Tuning a minibinder against a Liberibacter farnesyl diphosphate synthase

The surface covered by this binder was a mostly helical patch on a probable farnesyl diphosphate synthase from Liberibacter. It was rich in arginine, lysine and glutamate, with a tyrosine and a small alanine lying among the charges.

The target sequence was: MNDDLLLKLQENSQKIESLLNDLLSHQSSYLNDRLRSAIRYAILGGKNIRSFLVSECASLFGLSNPTVLRVGAAIECVHCYSLIHDDLPSMDNGYIRRGKPTLHLQYDEATAILAGNSLLTYAFEIICSPETQLKDSIRSELTLSLARNAGIQGMLGGQMLDIQNECLDEKQLLTIQEMKTGSLMRFACEAGAIIAHTNQEEKARLRYYGENLGIVFQLVDDLLDFEEDCATIEKKSAKNATTKNNSFVKIKGQEWIKQEIDQYNKKIIKILSSHGKKAQSLIDIMHFVSSKKKKKY

The 73-residue minibinder began as: MIFSINVKDEEAKEKALEYMLKKVKEQGDIDPEKEFKDLDDDVDFSKEENKFKMLYYFYPNEYYELKDILAKL

Computed backbone of the complex, before any changes:
Amino acid sequence: MNDDLLLKLQENSQKIESLLNDLLSHQSSYLNDRLRSAIRYAILGGKNIRSFLVSECASLFGLSNPTVLRVGAAIECVHCYSLIHDDLPSMDNGYIRRGKPTLHLQYDEATAILAGNSLLTYAFEIICSPETQLKDSIRSELTLSLARNAGIQGMLGGQMLDIQNECLDEKQLLTIQEMKTGSLMRFACEAGAIIAHTNQEEKARLRYYGENLGIVFQLVDDLLDFEEDCATIEKKSAKNATTKNNSFVKIKGQEWIKQEIDQYNKKIIKILSSHGKKAQSLIDIMHFVSSKKKKKY
Amino acid sequence: MIFSINVKDEEAKEKALEYMLKKVKEQGDIDPEKEFKDLDDDVDFSKEENKFKMLYYFYPNEYYELKDILAKL
């Protein structure tokens, strides 16, 4: 049940971290130890869900090889880059990431900027490297899709809209969250189909799965944040009057979110139905995301 | 995924979307409306957003080409 998925997720994380460590060790050690150390500091300790999605989507088509793992590592580099820059003082001004001080606090802001830039460019080097062993047409398709999903029409565009907007209705919030957070999840899912050189219909199926999973991910995160805030208010015994309106729970309410999660889950099951039991891990991921819990009260 | 673009000329937007939909229907080996209906049987193709979604999922290159065209309007 969920134990089998958790084991697969842990195994994926071990493979991704081993690969990233090896890649960083083979980067020129005589050029800049501080920058390489900062990148290693930031990249380790993630849940690696995006690389797991690449692997499980590729597995749907019978692929389980080092090339899939390397594309997964590339996506994790882009994700890590986004987290480093989001934590900067001029952005979200974060203090803790992955259980340790944010990169700019452990090192400095300049190092954090360069580490993020390095991870972004490194993702494209990984995909295009001869060691990744892809046909040139597949490299081109992956590269174009990653650039679109990470760039101005995807993640970075969504981040910019999020910074610029203080009051959102549900539709605007969904658009921003799909761009800011959902873009890399959609790319991870379609990347598996692209590596497998599947047909147009199967690529569309995995793009659609990735979109719906990304929405569930965001709805669950908002629900969990609301539940955590309620527990915190009770512990403090003081009433907390917040005016933030940038969550689905504050716009539409807790019951609406639960109903939407159920509806998206039914859609995901239907999207994957043509694959039968081969898609079981993707269904299991959906259940894992939907039943996520933060620390108890 | 952005399915709304602020354009001044809605008629030009509709013509550009219609052009792109015709282009993909003429070049493909699939019926994209049928295939999208198979993915989501509740989809309503009279809604503009679902036409953009169909392009995004099945014809991403044409989707981004359309967005470039609309950005010039």

Every structure and outcome here was computed, and none was measured in an experiment.

In the starting model, the binder's second and third helices lay against the target stretch from Q200 to E211. An acidic binder loop reached target K267 and K270, while the fourth helix met target R148 and Q153. At each step, a script mutated the best binder so far, called the current lead.

The first step modeled Y56Q/F58Q, which appeared to impair binding. In the binder's third helix, Y56 had leaned against target R186 and hydrogen-bonded to it, while F58 had covered target A204 and made a backbone hydrogen bond with Q200. The glutamines only grazed the surface, and the binder shifted position. The loss could not be assigned to either mutation alone, and the starting design stayed.

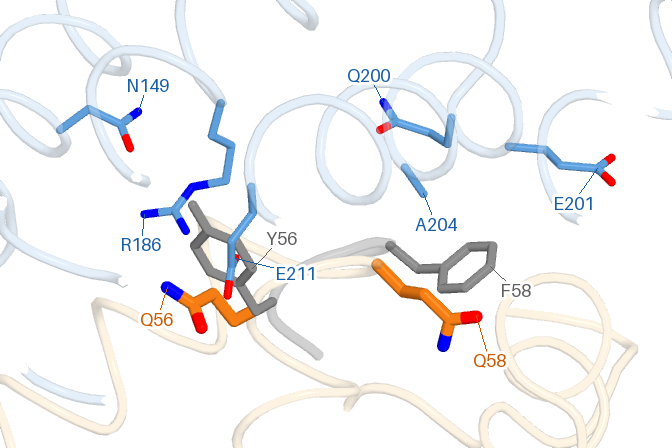
Y56Q/F58Q is shown near target R186, Q200 and A204, with old side chains in gray, new ones in orange and target residues in blue. The close-ups each come from a single predicted structure, whose polar contacts are dashed; only those that persist from model to model count as bonds in the text.

The modeled complex suggested that D40L/E49T loosened binding. Binder D40, in the acidic loop, had formed a hydrogen bond to target Y208 and a salt bridge with K267. Leucine still touched Y208 but could supply neither polar interaction. In the third helix, E49T removed a faint contact with target K171. Burdening a polar site with leucine may have contributed, and the pair was dropped.

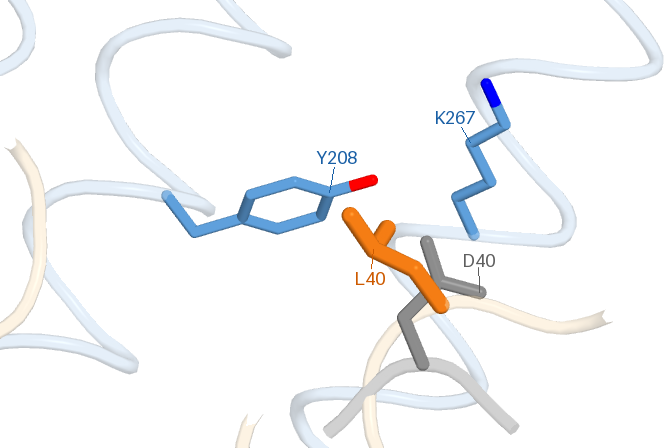
D40L is shown beside target Y208 and K267.

Predictions for I2V suggested essentially unchanged binding. The isoleucine, in the binder's opening loop, had rested against target M179, whereas the shorter valine only brushed E178. That contact apparently mattered little, and the current lead stayed as it was.

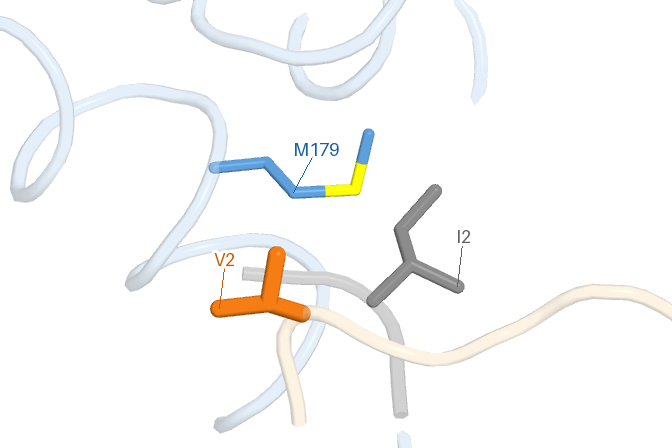
I2V is shown with target M179.

Next came E35S, and predicted binding improved. This position in the binder's second helix had held a glutamate close to target E201, negative charge against negative charge. Serine stayed in contact and formed a hydrogen bond instead, while binder F58 also settled against E201. Trading repulsion for a small hydrogen-bond donor probably explained the gain, and E35S was carried forward.

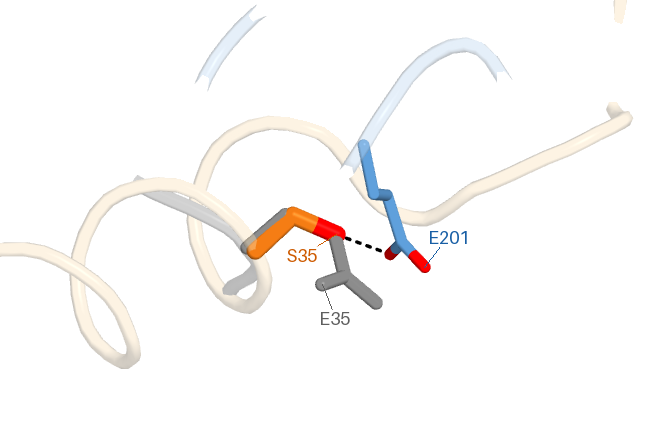
E35S is shown next to target E201.

The binder with F36L was predicted to underperform the current lead. From the second helix, F36 had pressed against the ring of target Y208. Leucine found no lasting contact, and neighboring binder S35 lost its close fit against target E201. Being hydrophobic seemed insufficient here without phenylalanine's reach and flat face, so F36 stayed.

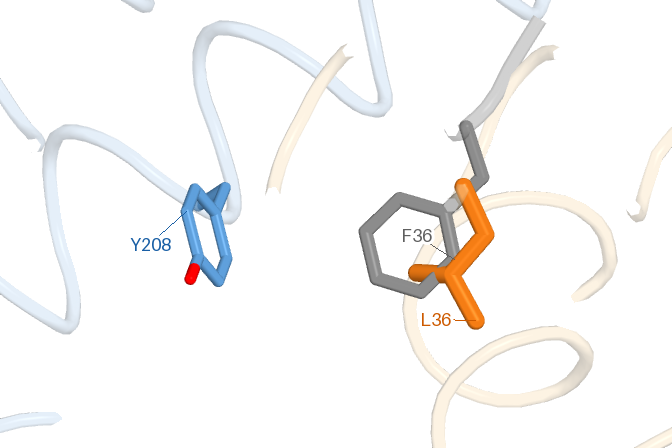
F36L is shown with target Y208.

After F36I/Y59E, the binder was expected to bind far more loosely. These mutations removed the ring that met target Y208 and a loop tyrosine that lay against target Q200. The variant could not be placed reliably on the target, leaving no new contacts to interpret, and it was discarded.

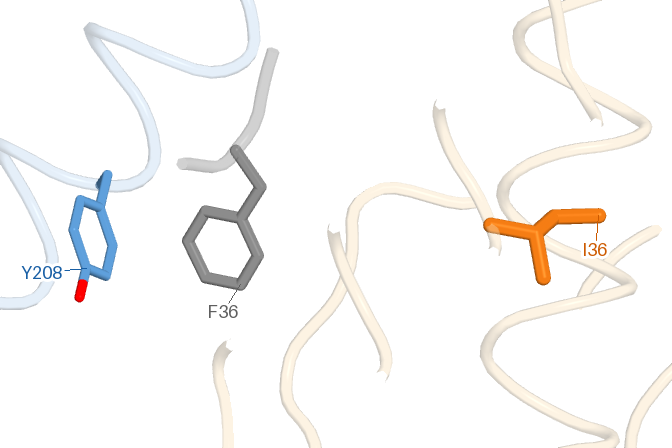
F36I is shown near target Y208, with the variant laid onto the earlier design's pose.

The following step modeled F58T/P60F, which appeared to impair binding severely. Binder F58 had contacted target Q200, E201 and A204, and P60, in the fourth helix, had sat against target R207. The prediction gave no trustworthy arrangement of the complex. Shrinking one side chain while replacing a compact proline with a bulky ring may have spoiled the fit, and neither change was kept.

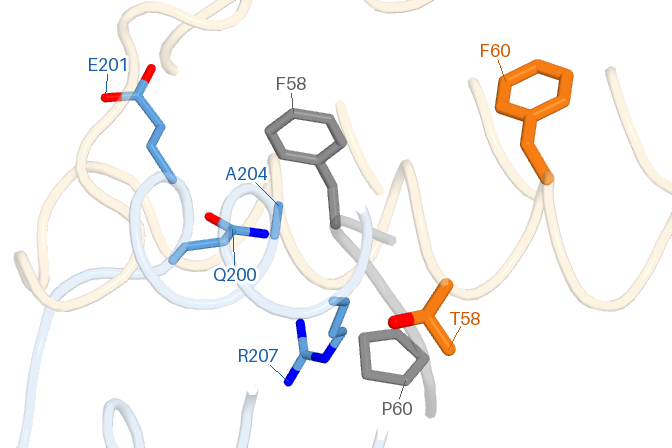
F58T/P60F is overlaid on the earlier design's pose beside target Q200, E201, A204 and R207.

The modeled complex suggested that N6D/Y56N tightened binding. Binder position 6, in a loop, had no stable target contact before or after. At position 56, asparagine gave up the tyrosine's broad contact with target R186 but kept a hydrogen bond to it and added one involving the backbone. A compact amide may suit that arginine, though glutamine had barely engaged it when paired with F58Q. Neither mutation was tested alone, and both joined E35S in the current lead.

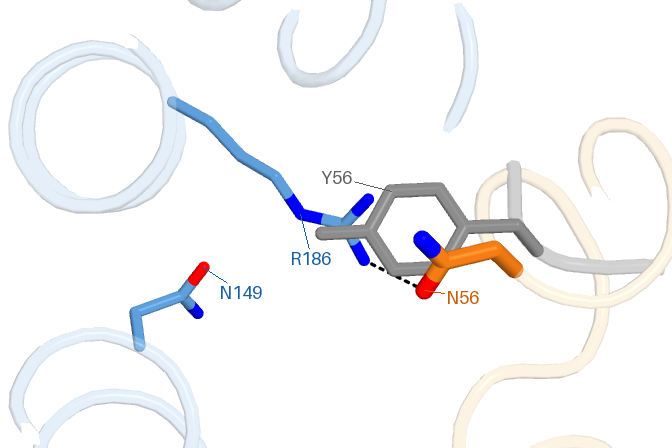
Y56N is shown with target N149 and R186.

Predictions for Y59M/K67E pointed to poorer binding. In the binder's fourth helix, glutamate preserved the lysine's contact and hydrogen bond with target Q153, whose amide can both donate and accept. Methionine, however, scarcely reached target Q200, and binder F58 lost its backbone hydrogen bond there. This made Y59M the likelier cause, although the pair was tested and rejected together.

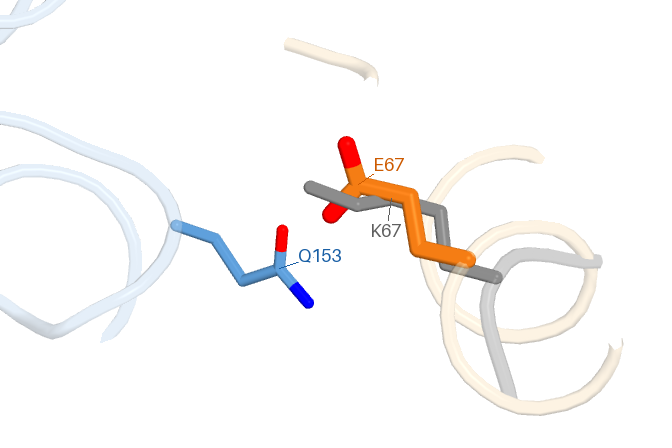
K67E is shown beside target Q153.

Then came L39G/D40S, and predicted binding held about level. Binder L39, in the second helix, had touched target R205 and Y208, while glycine merely skimmed K270. Serine stayed against target K267 without the aspartate's salt bridge or its bond to Y208. Binder S35 and D41 lost polar interactions too. Meanwhile, binder F36 moved from target Y208 onto E201, A204 and R205, which may have compensated. The current lead was retained.

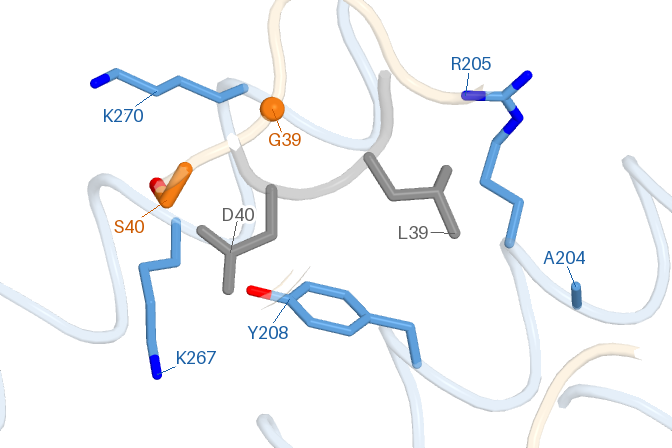
L39G/D40S is shown among target R205, Y208, K267 and K270.

The binder with F58Y/Y64E fell short of the current lead in predicted binding. Tyrosine at 58 reproduced the phenylalanine's contacts, although binder S35 eased away from target E201. In the fourth helix, Y64 had spanned target R148 and Q153, whereas glutamate touched only R148 and formed no salt bridge. Losing that broad ring was a plausible but unproven cause, and both mutations were set aside.

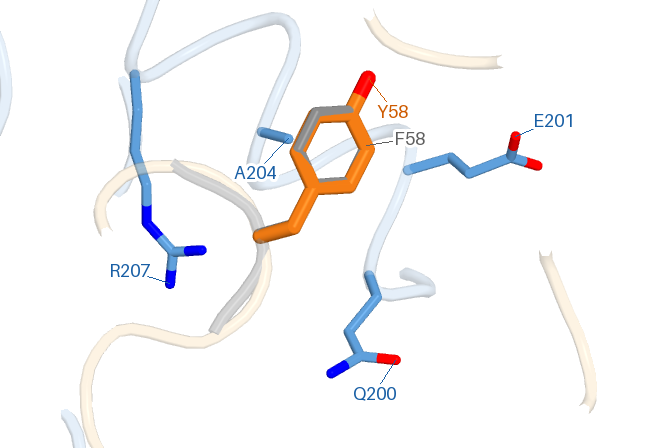
F58Y is shown with target Q200, E201, A204 and R207.

After F3I/F36Q, predicted binding was much weaker. Binder F3, in the opening loop, had only grazed target L161, and isoleucine made no consistent contact. Glutamine at 36 lost touch with target Y208, while binder S35 lost its hold on E201 and binder I30 left Q200. The pair was dropped, adding to the evidence that this region depended on phenylalanine at 36.

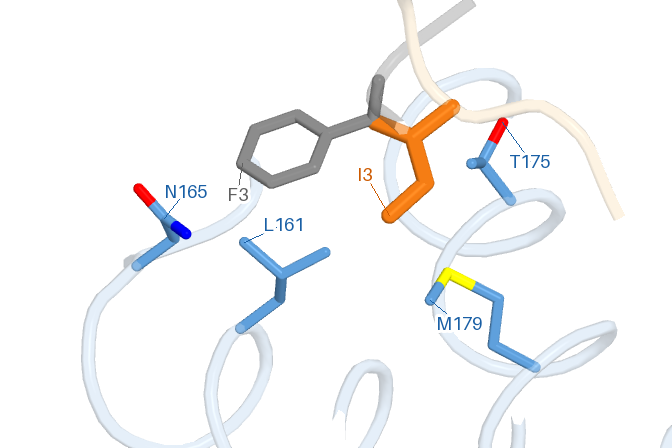
F3I is shown near target L161, N165, T175 and M179.

Another step modeled Y57R, which appeared to weaken binding greatly. From the third helix, Y57 had nestled against target R207, Y208 and E211, hydrogen-bonding to the glutamate. Arginine gained a salt bridge with E211 and kept the backbone bond to R207, but no longer lay snugly against either. Binder I30 and F58 also lost interactions with target Q200. A positive charge beside R207 may have cost more than the salt bridge returned, and the mutation was rejected.

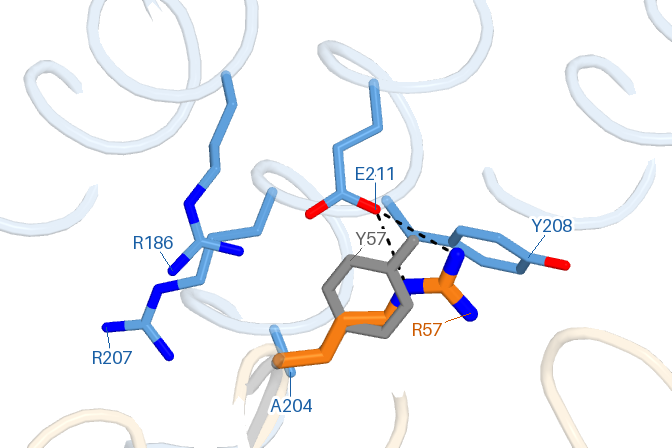
Y57R is shown among target R207, Y208 and E211.

The modeled complex suggested that D38E made little difference to binding. Neither acid at this second-helix position engaged the target consistently, so adding length at the same charge had little to affect. The current lead kept D38.

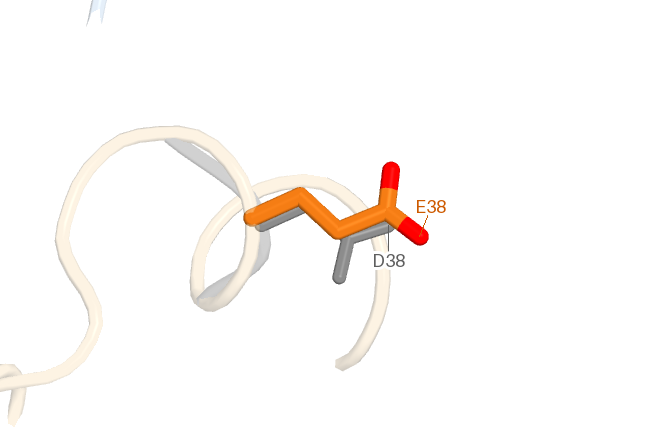
D38E is shown on the binder, with no target residue near enough to draw.

Predictions for I2S/Y57L indicated better binding. Binder position 2 had no lasting target contact with either side chain. Leucine at 57 stayed against target R207 and Y208 and preserved the backbone bond to R207. It let go of target E211, which formed a salt bridge with binder K53 instead. The smaller, uncharged residue may have made room for that pairing, though its effect was not separated from I2S. Both mutations were carried forward.

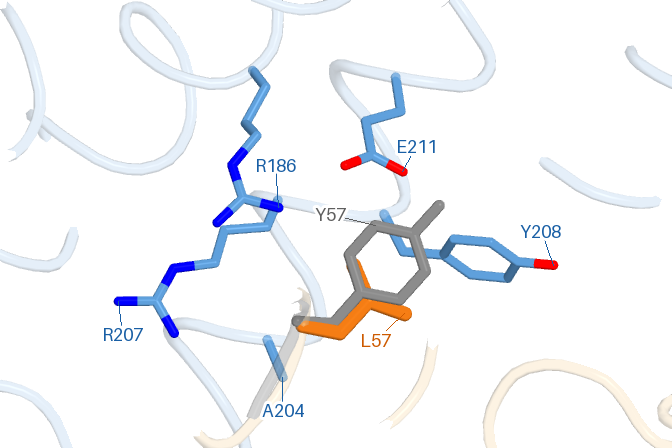
Y57L is shown with target R207, Y208 and E211.

With K53E/L57F, predicted binding deteriorated sharply. Binder K53, in the third helix, had bridged target E178 and E211, while L57 had fitted against R207 and Y208. No dependable model of the new complex emerged. An acid facing those glutamates would probably be repelled, though the larger ring could also have contributed. The pair was discarded.

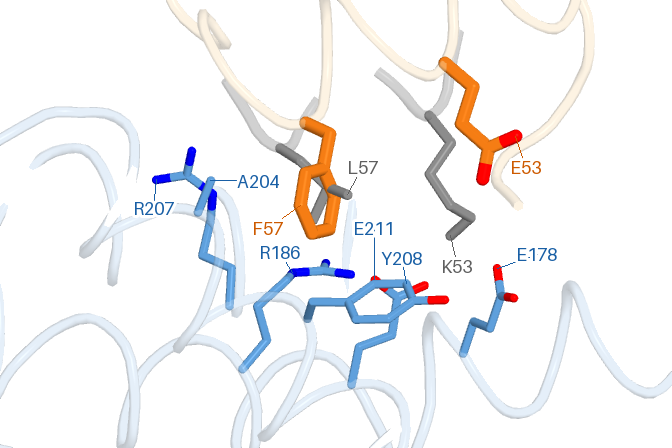
K53E/L57F is laid onto the earlier design's pose near target E178, R207, Y208 and E211.

The best design overall carried I2S/N6D/E35S/Y56N/L57 in place of the starting residues, the leucine coming from Y57L. It was predicted to bind far better than the start, with a confidently modeled interface.

Its sequence was: MSFSIDVKDEEAKEKALEYMLKKVKEQGDIDPEKSFKDLDDDVDFSKEENKFKMLNLFYPNEYYELKDILAKL

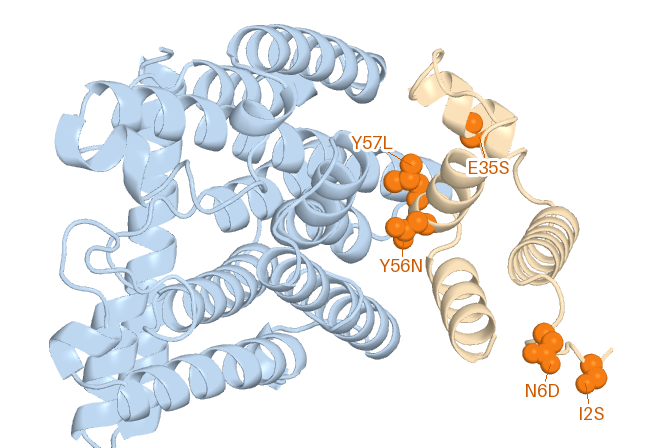
The whole final complex is shown with the target in pale blue, the binder in pale orange and side chains that differ from the start as orange spheres.

For this target, the predictions favored uncharged side chains over the stretch from Q200 to Y208. On the binder, that meant phenylalanine at 36 and leucine at 57 against target Y208. Evidence from paired mutations also supported keeping F58 over target A204, Y59 beside Q200, P60 against R207 and Y64 across R148 and Q153.

Around that center, the predictions favored matched polar partners: serine at binder 35 for target E201, asparagine at 56 for R186, and lysine at 53 for E178 and E211. The acidic loop complemented target K267 and K270, although its salt bridges appeared dispensable in one rearranged variant. The changes to avoid were an acid facing the target's glutamates, arginine at binder 57, and removal of the ring at binder 36.